The starting design is an antibody Fv that sits against a HIT domain-containing protein from Bacillales, reaching it with loops from both chains. Every structure here is a computed model, and every effect on binding is predicted from those models rather than measured.

Target sequence: MSNCPFCHPHLDPSQRIIAENDTCYFLMHDREQDVLVGSGVIVPKQHRATTFELTPTEWSDTYTLLHDAKSFLEETYGPDGYTLGWNVGTASNQTVPHAHLHIIPRYADGPHAGKGLRHWLKRPE

Starting design: VH: EVQLEESGPELVKPGASVKISCKASGYTRISLQINWLRQKPGQGLEWIGWVLSKETFLNEKFKDKATLTADTSSSIVYMHLSSLTSDDNAVYFCTRDPIGIGKMYWGEGTLLTVSS VL: DILMTQTPLSLPVSLGDQASISCRSSQSLLDSGGNSRLEWYLQKPGQSPTLLIYKASTRLSGVPDRFSGSGSGTDFTLKISRVEAEDLGVYYCFQRMQYPLTFGAGTKLEVK

Predicted complex (target, then binder):
């Protein structure tokens, strides 16, 4: 897809390619660092619309690269934990139709520390 | 803390090729982006391109001059410069652009002299 | 390609003076998030460049507060409120908005 930000991350100098392996990138965008320090995504290099379209090789490479990303983030930012997740489909607010695994470092002194995915999804609002 | 160690100065004849190396030490994985730049004598800086282990991206100006490669097992990246002329006289820097916030780590530079 | 034009190219000062360096880009450096993708570097003689300012106005940790960056879009300024001997060298502006990455020609800050 010519407009897809994850198919050609090298075309945006603010989209940093932090690490890669055979089928996946670990990306961090400069704009996201203002609020979510250390946040990034793991994406397949091939355009796959959702995580359910990942090949077994891409799944294995996602696993490997997540390990590398964790080591990098621990060394660089020293997070206290992580929120990891896929948003799949419009009901889950997937706004980029290219599969991406969010990696969001969490900090003990950060906003909303101690409040996880179920807290936010269970809110009556 | 990241350190970048470049290969030493090169003195070559016109028409030759040269391969300049940049070794990253300290953390991190070699797959982080390494940029190459040059600075001709008394002049400013030019961006040549970057390399990750599986990908490269070159400034179009250098597509017929430079080839970038990486050796992930040794954490060394290379820049191959071909068909050298005196126009290629410069200091060549490798830089590592760490995560997201604009701080770059710079090698000490490699002086290339193409003698007439 | 985005052309970066610095003025002046040479800036002689007395120590303790204020210094001001201008950088203009041929295209807007303002990204979709409202940040100008403009950086300022200092290269001291015989050394590699070092980053001072990113996103046009944000000082890198450890950079003295006598350095300030301002501007947005296409017009940018670096100011040094009281020049010290350690500030002498060549200053470059640099854009990270689009490839190819490009630098200004440099401004040499030197004692008159």
């Amino acid at each position: 897809m010519s407009n897809c930000p994850f198919c050609h991350p090298h075309l945006d100098p603010s989209q940093r390619i932090i690490a890669e392996n055979d089928t996946c990138y670990f990306l961090m965008h400069d704009r996201e660092q203002d609020v979510l320090v250390g946040s990034g995504v793991i994406v397949p290099k091939q355009h796959r619309a959702t995580t359910f379209e990942l090949t077994p090789t891409e799944w294995s490479d996602t696993y490997t690269l997540l390990h590398d990303a964790k080591s990098f983030l621990e060394e660089t930012y020293g997070p206290d934990g992580y929120t990891l997740g896929w948003n799949v489909g419009t009901a889950s607010n997937q706004t980029v139709p290219h599969a991406h695994l969010h990696i969001i470092p969490r900090y003990a002194d950060g906003p909303h520390a101690g409040k996880g995915l179920r807290h936010w999804l269970k809110r009556p609002e | 803390e990241v350190q970048l160690e470049e290969s030493g100065p090169e003195l070559v004849k016109p028409g030759a090729s040269v391969k300049i190396s940049c070794k990253a030490s300290g953390y991190t994985r070699i797959s982080l982006q390494i940029n190459w730049l040059r600075q001709k004598p008394g002049q400013g800086l030019e961006w040549i391109g970057w390399v990750l282990s599986k990908e490269t991206f070159l400034n179009e100006k250098f597509k017929d001059k430079a080839t970038l490669t990486a050796d992930t097992s040794s954490s060394i990246v290379y820049m191959h410069l071909s068909s050298l002329t005196s126009d290629d006289n410069a200091v060549y820097f490798c830089t590592r652009d760490p995560i997201g916030i604009g701080k770059m780590y710079w090698g000490e530079g490699t002086l290339l002299t193409v003698s007439s | 390609d985005i052309l970066m034009t610095q003025t002046p190219l040479s800036l002689p000062v007395s120590l303790g003076d204020q210094a001001s360096i201008s950088c203009r880009s041929s295209q807007s450096l303002l990204d979709s998030g409202g940040n100008s993708r403009l950086e300022w570097y200092l290269q001291k003689p015989g050394q590699s460049p070092t980053l001072l300012i990113y996103k046009a106005s944000t000082r890198l940790s450890g950079v003295p507060d006598r350095f300030s960056g301002s501007g947005s879009g296409t017009d940018f300024t670096l100011k040094i409120s009281r020049v010290e001997a350690e500030d002498l060298g060549v200053y470059y502006c640099f854009q990270r908005m689009q490839y190819p990455l490009t630098f200004g020609a440099g401004t040499k800050l030197e004692v008159k």

Binder residues carry H: (heavy) or L: (light), and target residues have no prefix. Numbering is sequential along each chain.

The heavy chain lays nonpolar side chains on I17, I18, M28 and F72, while L:Y99 covers H10, L11 and P13. Salt bridges join H:R29 to D68, H:K54 to D22, H:D97 to R16, L:R37 to D30 and L:K55 to D34. Each round edits the parent, the best design so far.

## Round 1

H:D97 pairs with R16, and H:G100 grazes D30 and Q33. What do H:D97T and H:G100A do?

Predicted binding is reduced, and no reliable pose emerges. Threonine cannot keep the salt bridge, a plausible cost, though the added methyl at H:100 may also matter.

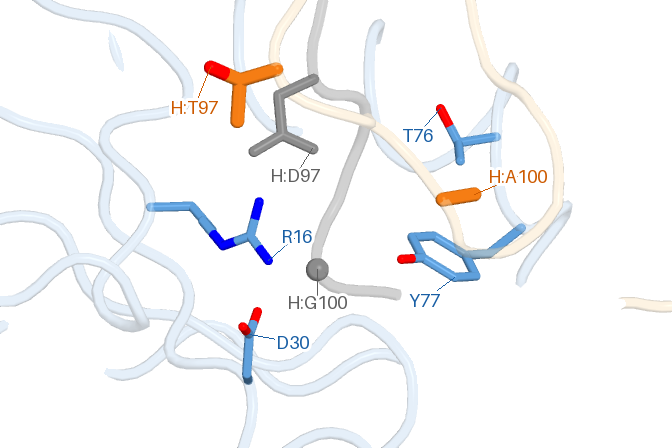
H:D97T and H:G100A overlaid on the parent's pose, with old side chains gray, new ones orange, and target residues R16, D30, T76 and Y77 blue. Dashes in these pictures mark polar contacts in a single prediction; a bond that most other predictions lack is treated as absent in the text.

## Round 2

H:S53 brushes E20, and H:I99 rests on I18 and M28. L:R37 bonds to S14 and D30, L:R96 lies on P13, and both are near the positive R16. How do H:S53N, H:I99L, L:R37G and L:R96S fare together?

The variant scores far below the parent and cannot be placed with confidence. Losing the bonds of L:R37 may outweigh any relief of charge repulsion.

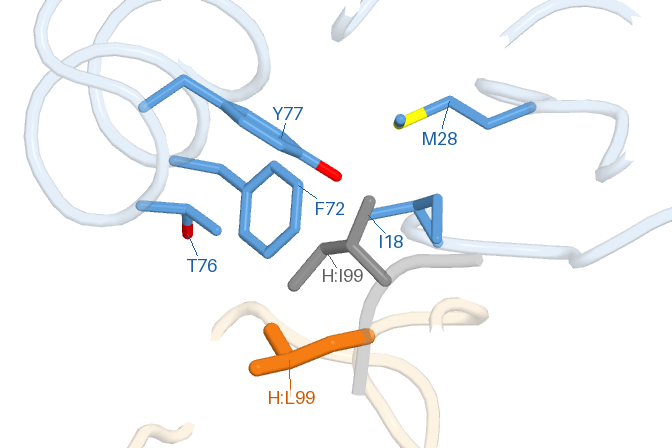
H:I99L beside I18, M28 and F72.

## Round 3

H:K54 pairs with D22 and makes a backbone hydrogen bond with E20, while L:R37 holds S14 and D30. What follows from H:K54E and L:R37K?

Predicted binding is essentially unchanged, and the parent stays. L:K37 keeps both partners, but H:E54 only grazes E20. The D22 bridge may be dispensable, or a new hydrogen bond from L:N35 to D34 may compensate.

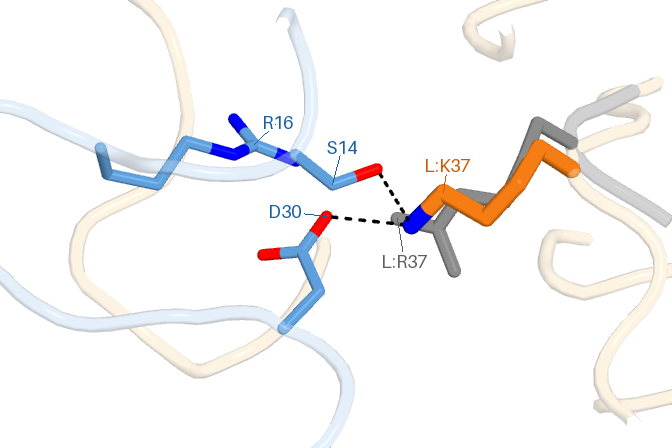
L:R37K with S14, R16 and D30.

## Round 4

H:S31 skims I18 and A19, and H:P98 skims R16. What is the effect of H:S31I with H:P98D?

The pair is computed to be favorable and is carried forward. Both new residues still make only glancing contact, so the contacts do not explain the gain.

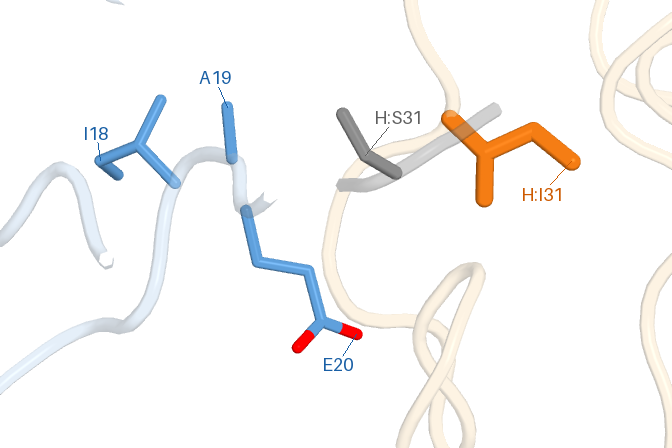
H:S31I near I18, A19 and E20.

## Round 5

H:I30 lightly touches I18, A19 and F72, and L:R96 sits near the like-charged R16. Do H:I30T and L:R96L help or hurt?

The modelled interaction gets weaker. H:T30 grazes I18, A19 and D68, and L:L96 grazes P13 and S14. A smaller, more polar residue at H:30 may suit this nonpolar patch less well.

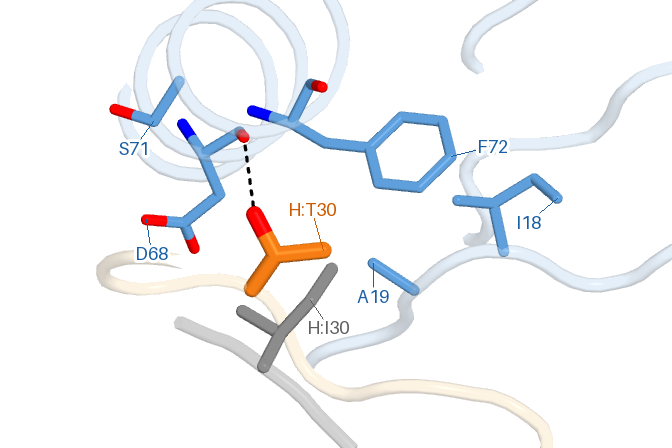
H:I30T among I18, A19, D68 and F72.

## Round 6

H:Y27 now just reaches E75, while L:Y99 covers H10, L11 and P13. What happens with H:Y27R and L:Y99S?

Predicted binding is greatly reduced, with no dependable pose. Serine is probably too small to replace the ring's packing.

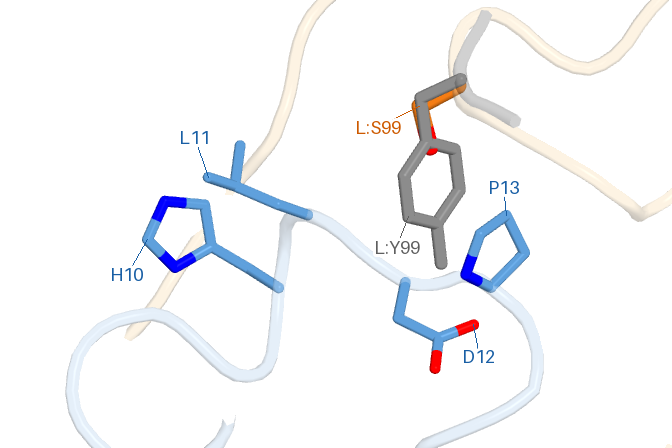
L:Y99S overlaid on the parent's pose by H10, L11, D12 and P13.

## Round 7

Starting from those same contacts, what if H:Y27R comes with L:Y99W?

This is a poorer predicted binder than the parent. H:R27 forms a salt bridge with E75, and L:W99 lies on L11 and P13 and hydrogen-bonds to the H10 backbone. The loss is smaller than in round 6, and only L:99 differs, suggesting that a large ring serves better there than serine.

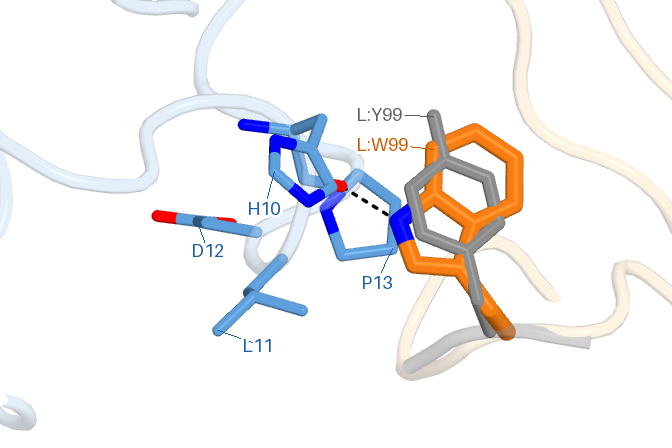
L:Y99W against H10, L11, D12 and P13.

## Round 8

H:L52 contacts I17 and E20, H:F57 contacts H10, L:L101 contacts P13, and H:G102 has no steady partner. Where do H:L52T, H:F57V, H:G102P and L:L101N leave the design?

It scores far below the parent, and its pose is uncertain. Trimming several nonpolar contacts could be responsible, as could a proline distorting the loop.

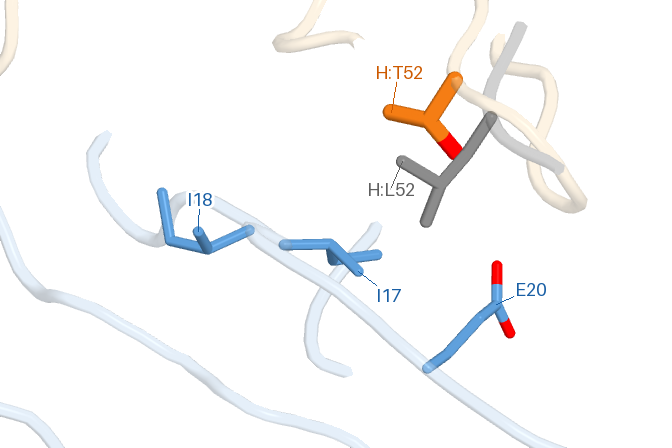
H:L52T next to I17, I18 and E20.

## Round 9

H:I99 nestles among R16, I18, M28 and Q33, and L:Y99 covers H10, L11 and P13. What comes of H:I99F with L:Y99G?

The pair is computed to be strongly unfavorable and yields no trustworthy pose. Removing the L:99 ring is again a likely cause, so the phenylalanine cannot be judged separately.

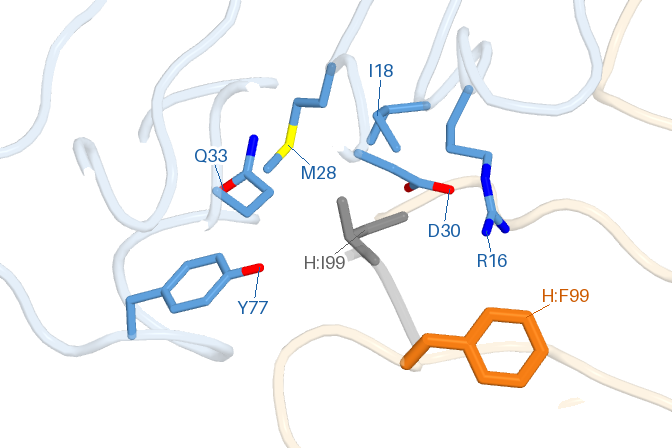
H:I99F overlaid on the parent's pose amid R16, I18, M28 and Q33.

## Round 10

H:G100 makes a backbone hydrogen bond with D30, L:D31 grazes R31, L:K55 pairs with D34, and L:L101 rests on P13. How do H:G100L, L:D31W, L:K55R and L:L101I perform?

Predicted binding is reduced. H:L100 reaches Y77, L:W31 spreads over S14, H29, D30 and R31, and L:R55 keeps the bridge. The added packing apparently fails to repay losses that include the H:100 bond to D30, L:101 on P13 and H:L32 on F72.

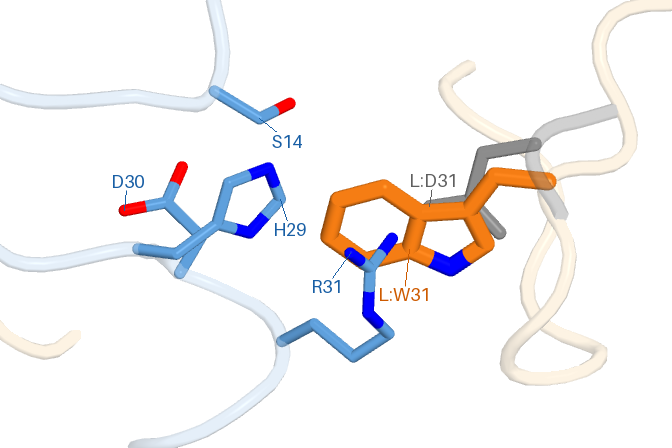
L:D31W with S14, H29, D30 and R31.

## Round 11

H:L32 lies on I18 and F72, and H:I99 on R16, I18, M28 and Q33. What do H:L32M and H:I99D change?

The modelled interaction weakens. Both new residues touch F72, and H:D99 makes a backbone hydrogen bond with Y77, but neither covers I18. A carboxylate probably fits poorly against the nonpolar I18 and M28.

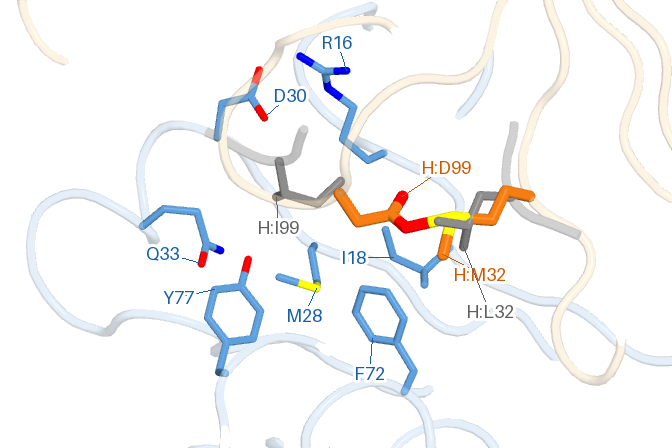
H:L32M and H:I99D around I18, M28, F72 and Y77.

## Round 12

H:L52 presses on I17 and E20. H:E55 hydrogen-bonds to Y25 and has a backbone bond with E20, whose negative charge is close to its own. What about H:L52A with H:E55T?

Predicted binding is greatly improved, and this becomes the parent. Both smaller residues sit on I17, and H:T55 keeps the backbone bond while adding a hydrogen bond to E20. Replacing repulsion with a hydroxyl donor likely helps, though the alanine's share is not isolated.

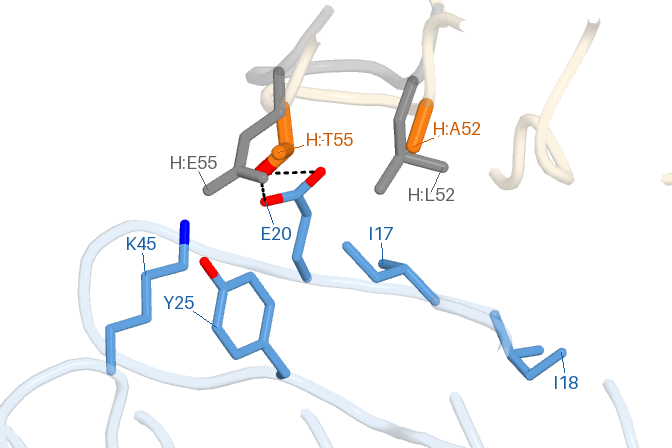
H:L52A and H:E55T beside I17, E20 and Y25.

## Round 13

H:T55 engages I17 and E20, and L:S32 hydrogen-bonds to R31. How does the design respond to H:T55D and L:S32N?

It scores below the parent. H:D55 bonds to Y25 but leaves I17 and puts negative charge back beside E20, a likely penalty. L:N32 also gives up the bond to R31.

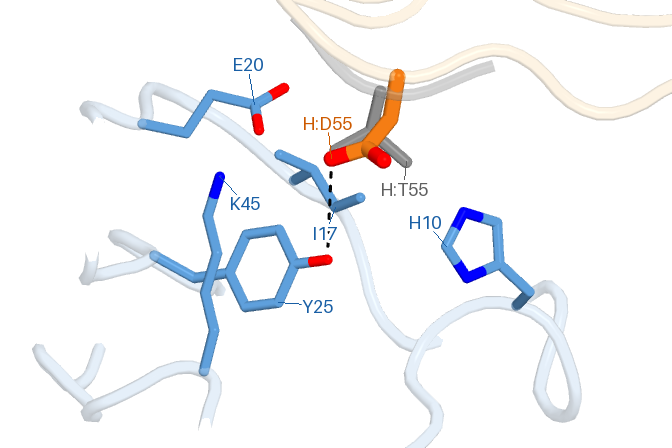
H:T55D near I17, E20 and Y25.

## Round 14

H:T55 and L:S32 hold those same partners, H:D98 skims R16, and L:Y99 covers H10, L11 and P13. What results from H:T55I, H:D98E, L:S32T and L:Y99F?

The variant is a much poorer predicted binder. H:I55 contacts H10, I17 and Y25 without bonding to E20, L:F99 shifts from H10 to D12, and L:T32 still bonds to R31. The lost E20 bonds probably matter, along with H:W50 and H:A52 leaving I17.

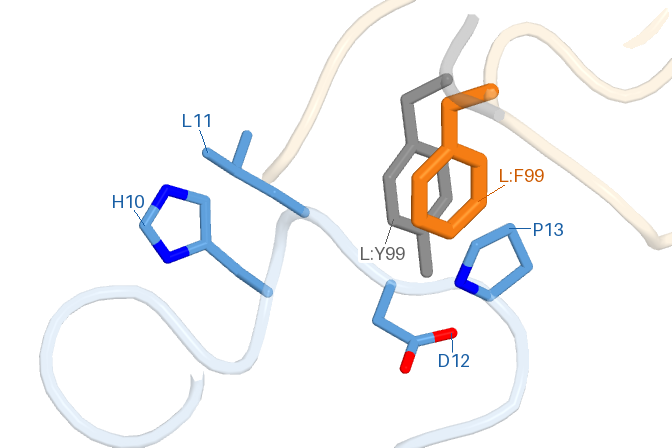
L:Y99F beside H10, L11, D12 and P13.

## Round 15

H:I31 brushes I18, and L:Y99 spans H10, L11 and P13. Which way do H:I31A and L:Y99I move the prediction?

They are computed to be unfavorable. L:I99 keeps L11 and P13 but misses H10. H:A31 meets F72 while H:L32 loses both I18 and F72, so either site could account for the decline.

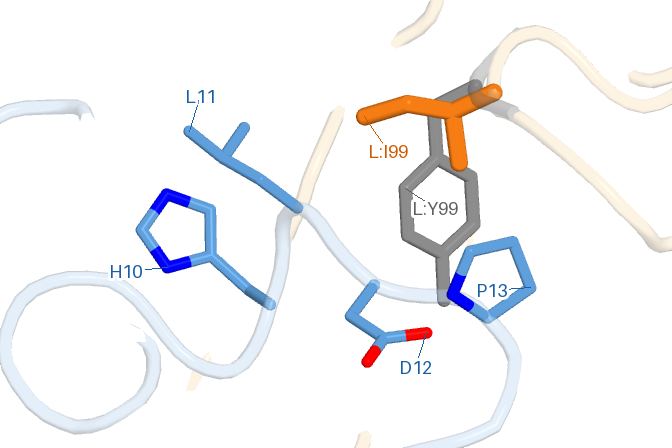
L:Y99I with H10, L11, D12 and P13.

## Round 16

H:T55 engages I17 and E20, L:R96 is near R16, L:M97 grazes P13, and L:L60 has no lasting contact. What do H:T55K, L:L60A, L:R96N and L:M97K bring?

The modelled interaction gets much weaker. H:K55 lies on H10 and I17 and retains only the backbone bond with E20, while L:N96 and L:K97 merely skim the target. Hydrogen bonds from H:Q33 to I17 and H:G100 to D30 disappear. A long lysine may disturb the fit that threonine allows.

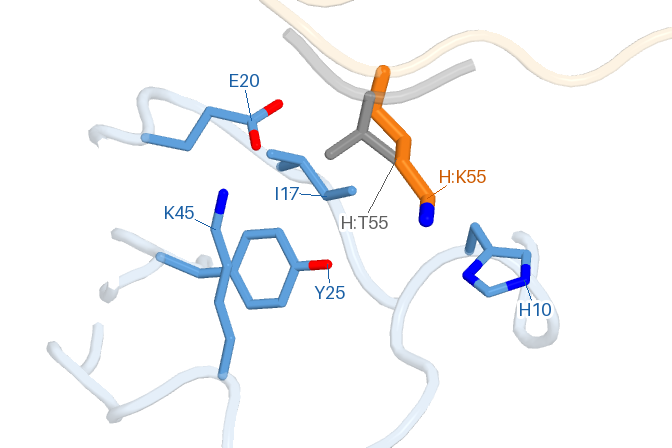
H:T55K among H10, I17, E20 and K45.

## Round 17

H:I30 rests on A19 and F72, L:R96 is near R16, and neither H:T56 nor L:L30 steadily touches the target. How do H:I30F, H:T56S, L:L30V and L:R96N fare?

The variant is a better predicted binder and is kept. H:F30 spans A19, D68, S71 and F72, L:N96 removes a positive charge beside R16, and H:Q33 gains packing on I17. The broader ring and the charge relief are both plausible contributors, but neither is tested alone.

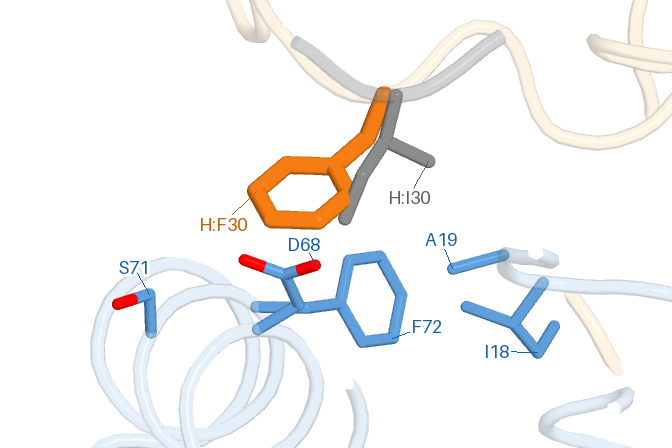
H:I30F against A19, D68, S71 and F72.

## The resulting design

The round 17 design is the overall best and scores far above the start, with a confidently modelled interface. It carries H:I30F, H:S31I, H:L52A, H:E55T, H:T56S, H:P98D, L:L30V and L:R96N.

Final sequence: VH: EVQLEESGPELVKPGASVKISCKASGYTRFILQINWLRQKPGQGLEWIGWVASKTSFLNEKFKDKATLTADTSSSIVYMHLSSLTSDDNAVYFCTRDDIGIGKMYWGEGTLLTVSS VL: DILMTQTPLSLPVSLGDQASISCRSSQSLVDSGGNSRLEWYLQKPGQSPTLLIYKASTRLSGVPDRFSGSGSGTDFTLKISRVEAEDLGVYYCFQNMQYPLTFGAGTKLEVK

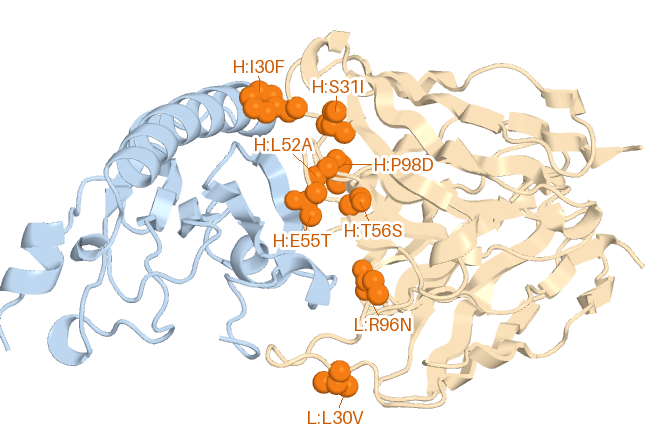
The whole final complex, with the target pale blue, the binder pale orange and side chains that differ from the start as orange spheres.

## What this target wants

The predictions favor nonpolar cover for I18, A19, M28 and F72, supplied by H:F30, H:L32 and H:I99. Along I17 and E20, they favor a small residue at H:52 together with threonine at H:55, which can both pack and donate a hydrogen bond. Over H10, L11 and P13 they favor tyrosine at L:99, since every variant replacing it scores below its parent. The best design also keeps the salt bridges of H:R29, H:K54, H:D97, L:R37 and L:K55, though the H:K54 bridge may be optional and lysine appears workable at L:37.

Because the edits come in groups, single-position lessons remain inferences. With that caution, the predictions argue against acidic or bulkier residues at H:55, a charge at H:99, very small residues at L:99, and removing the charged partners of R16 and D30.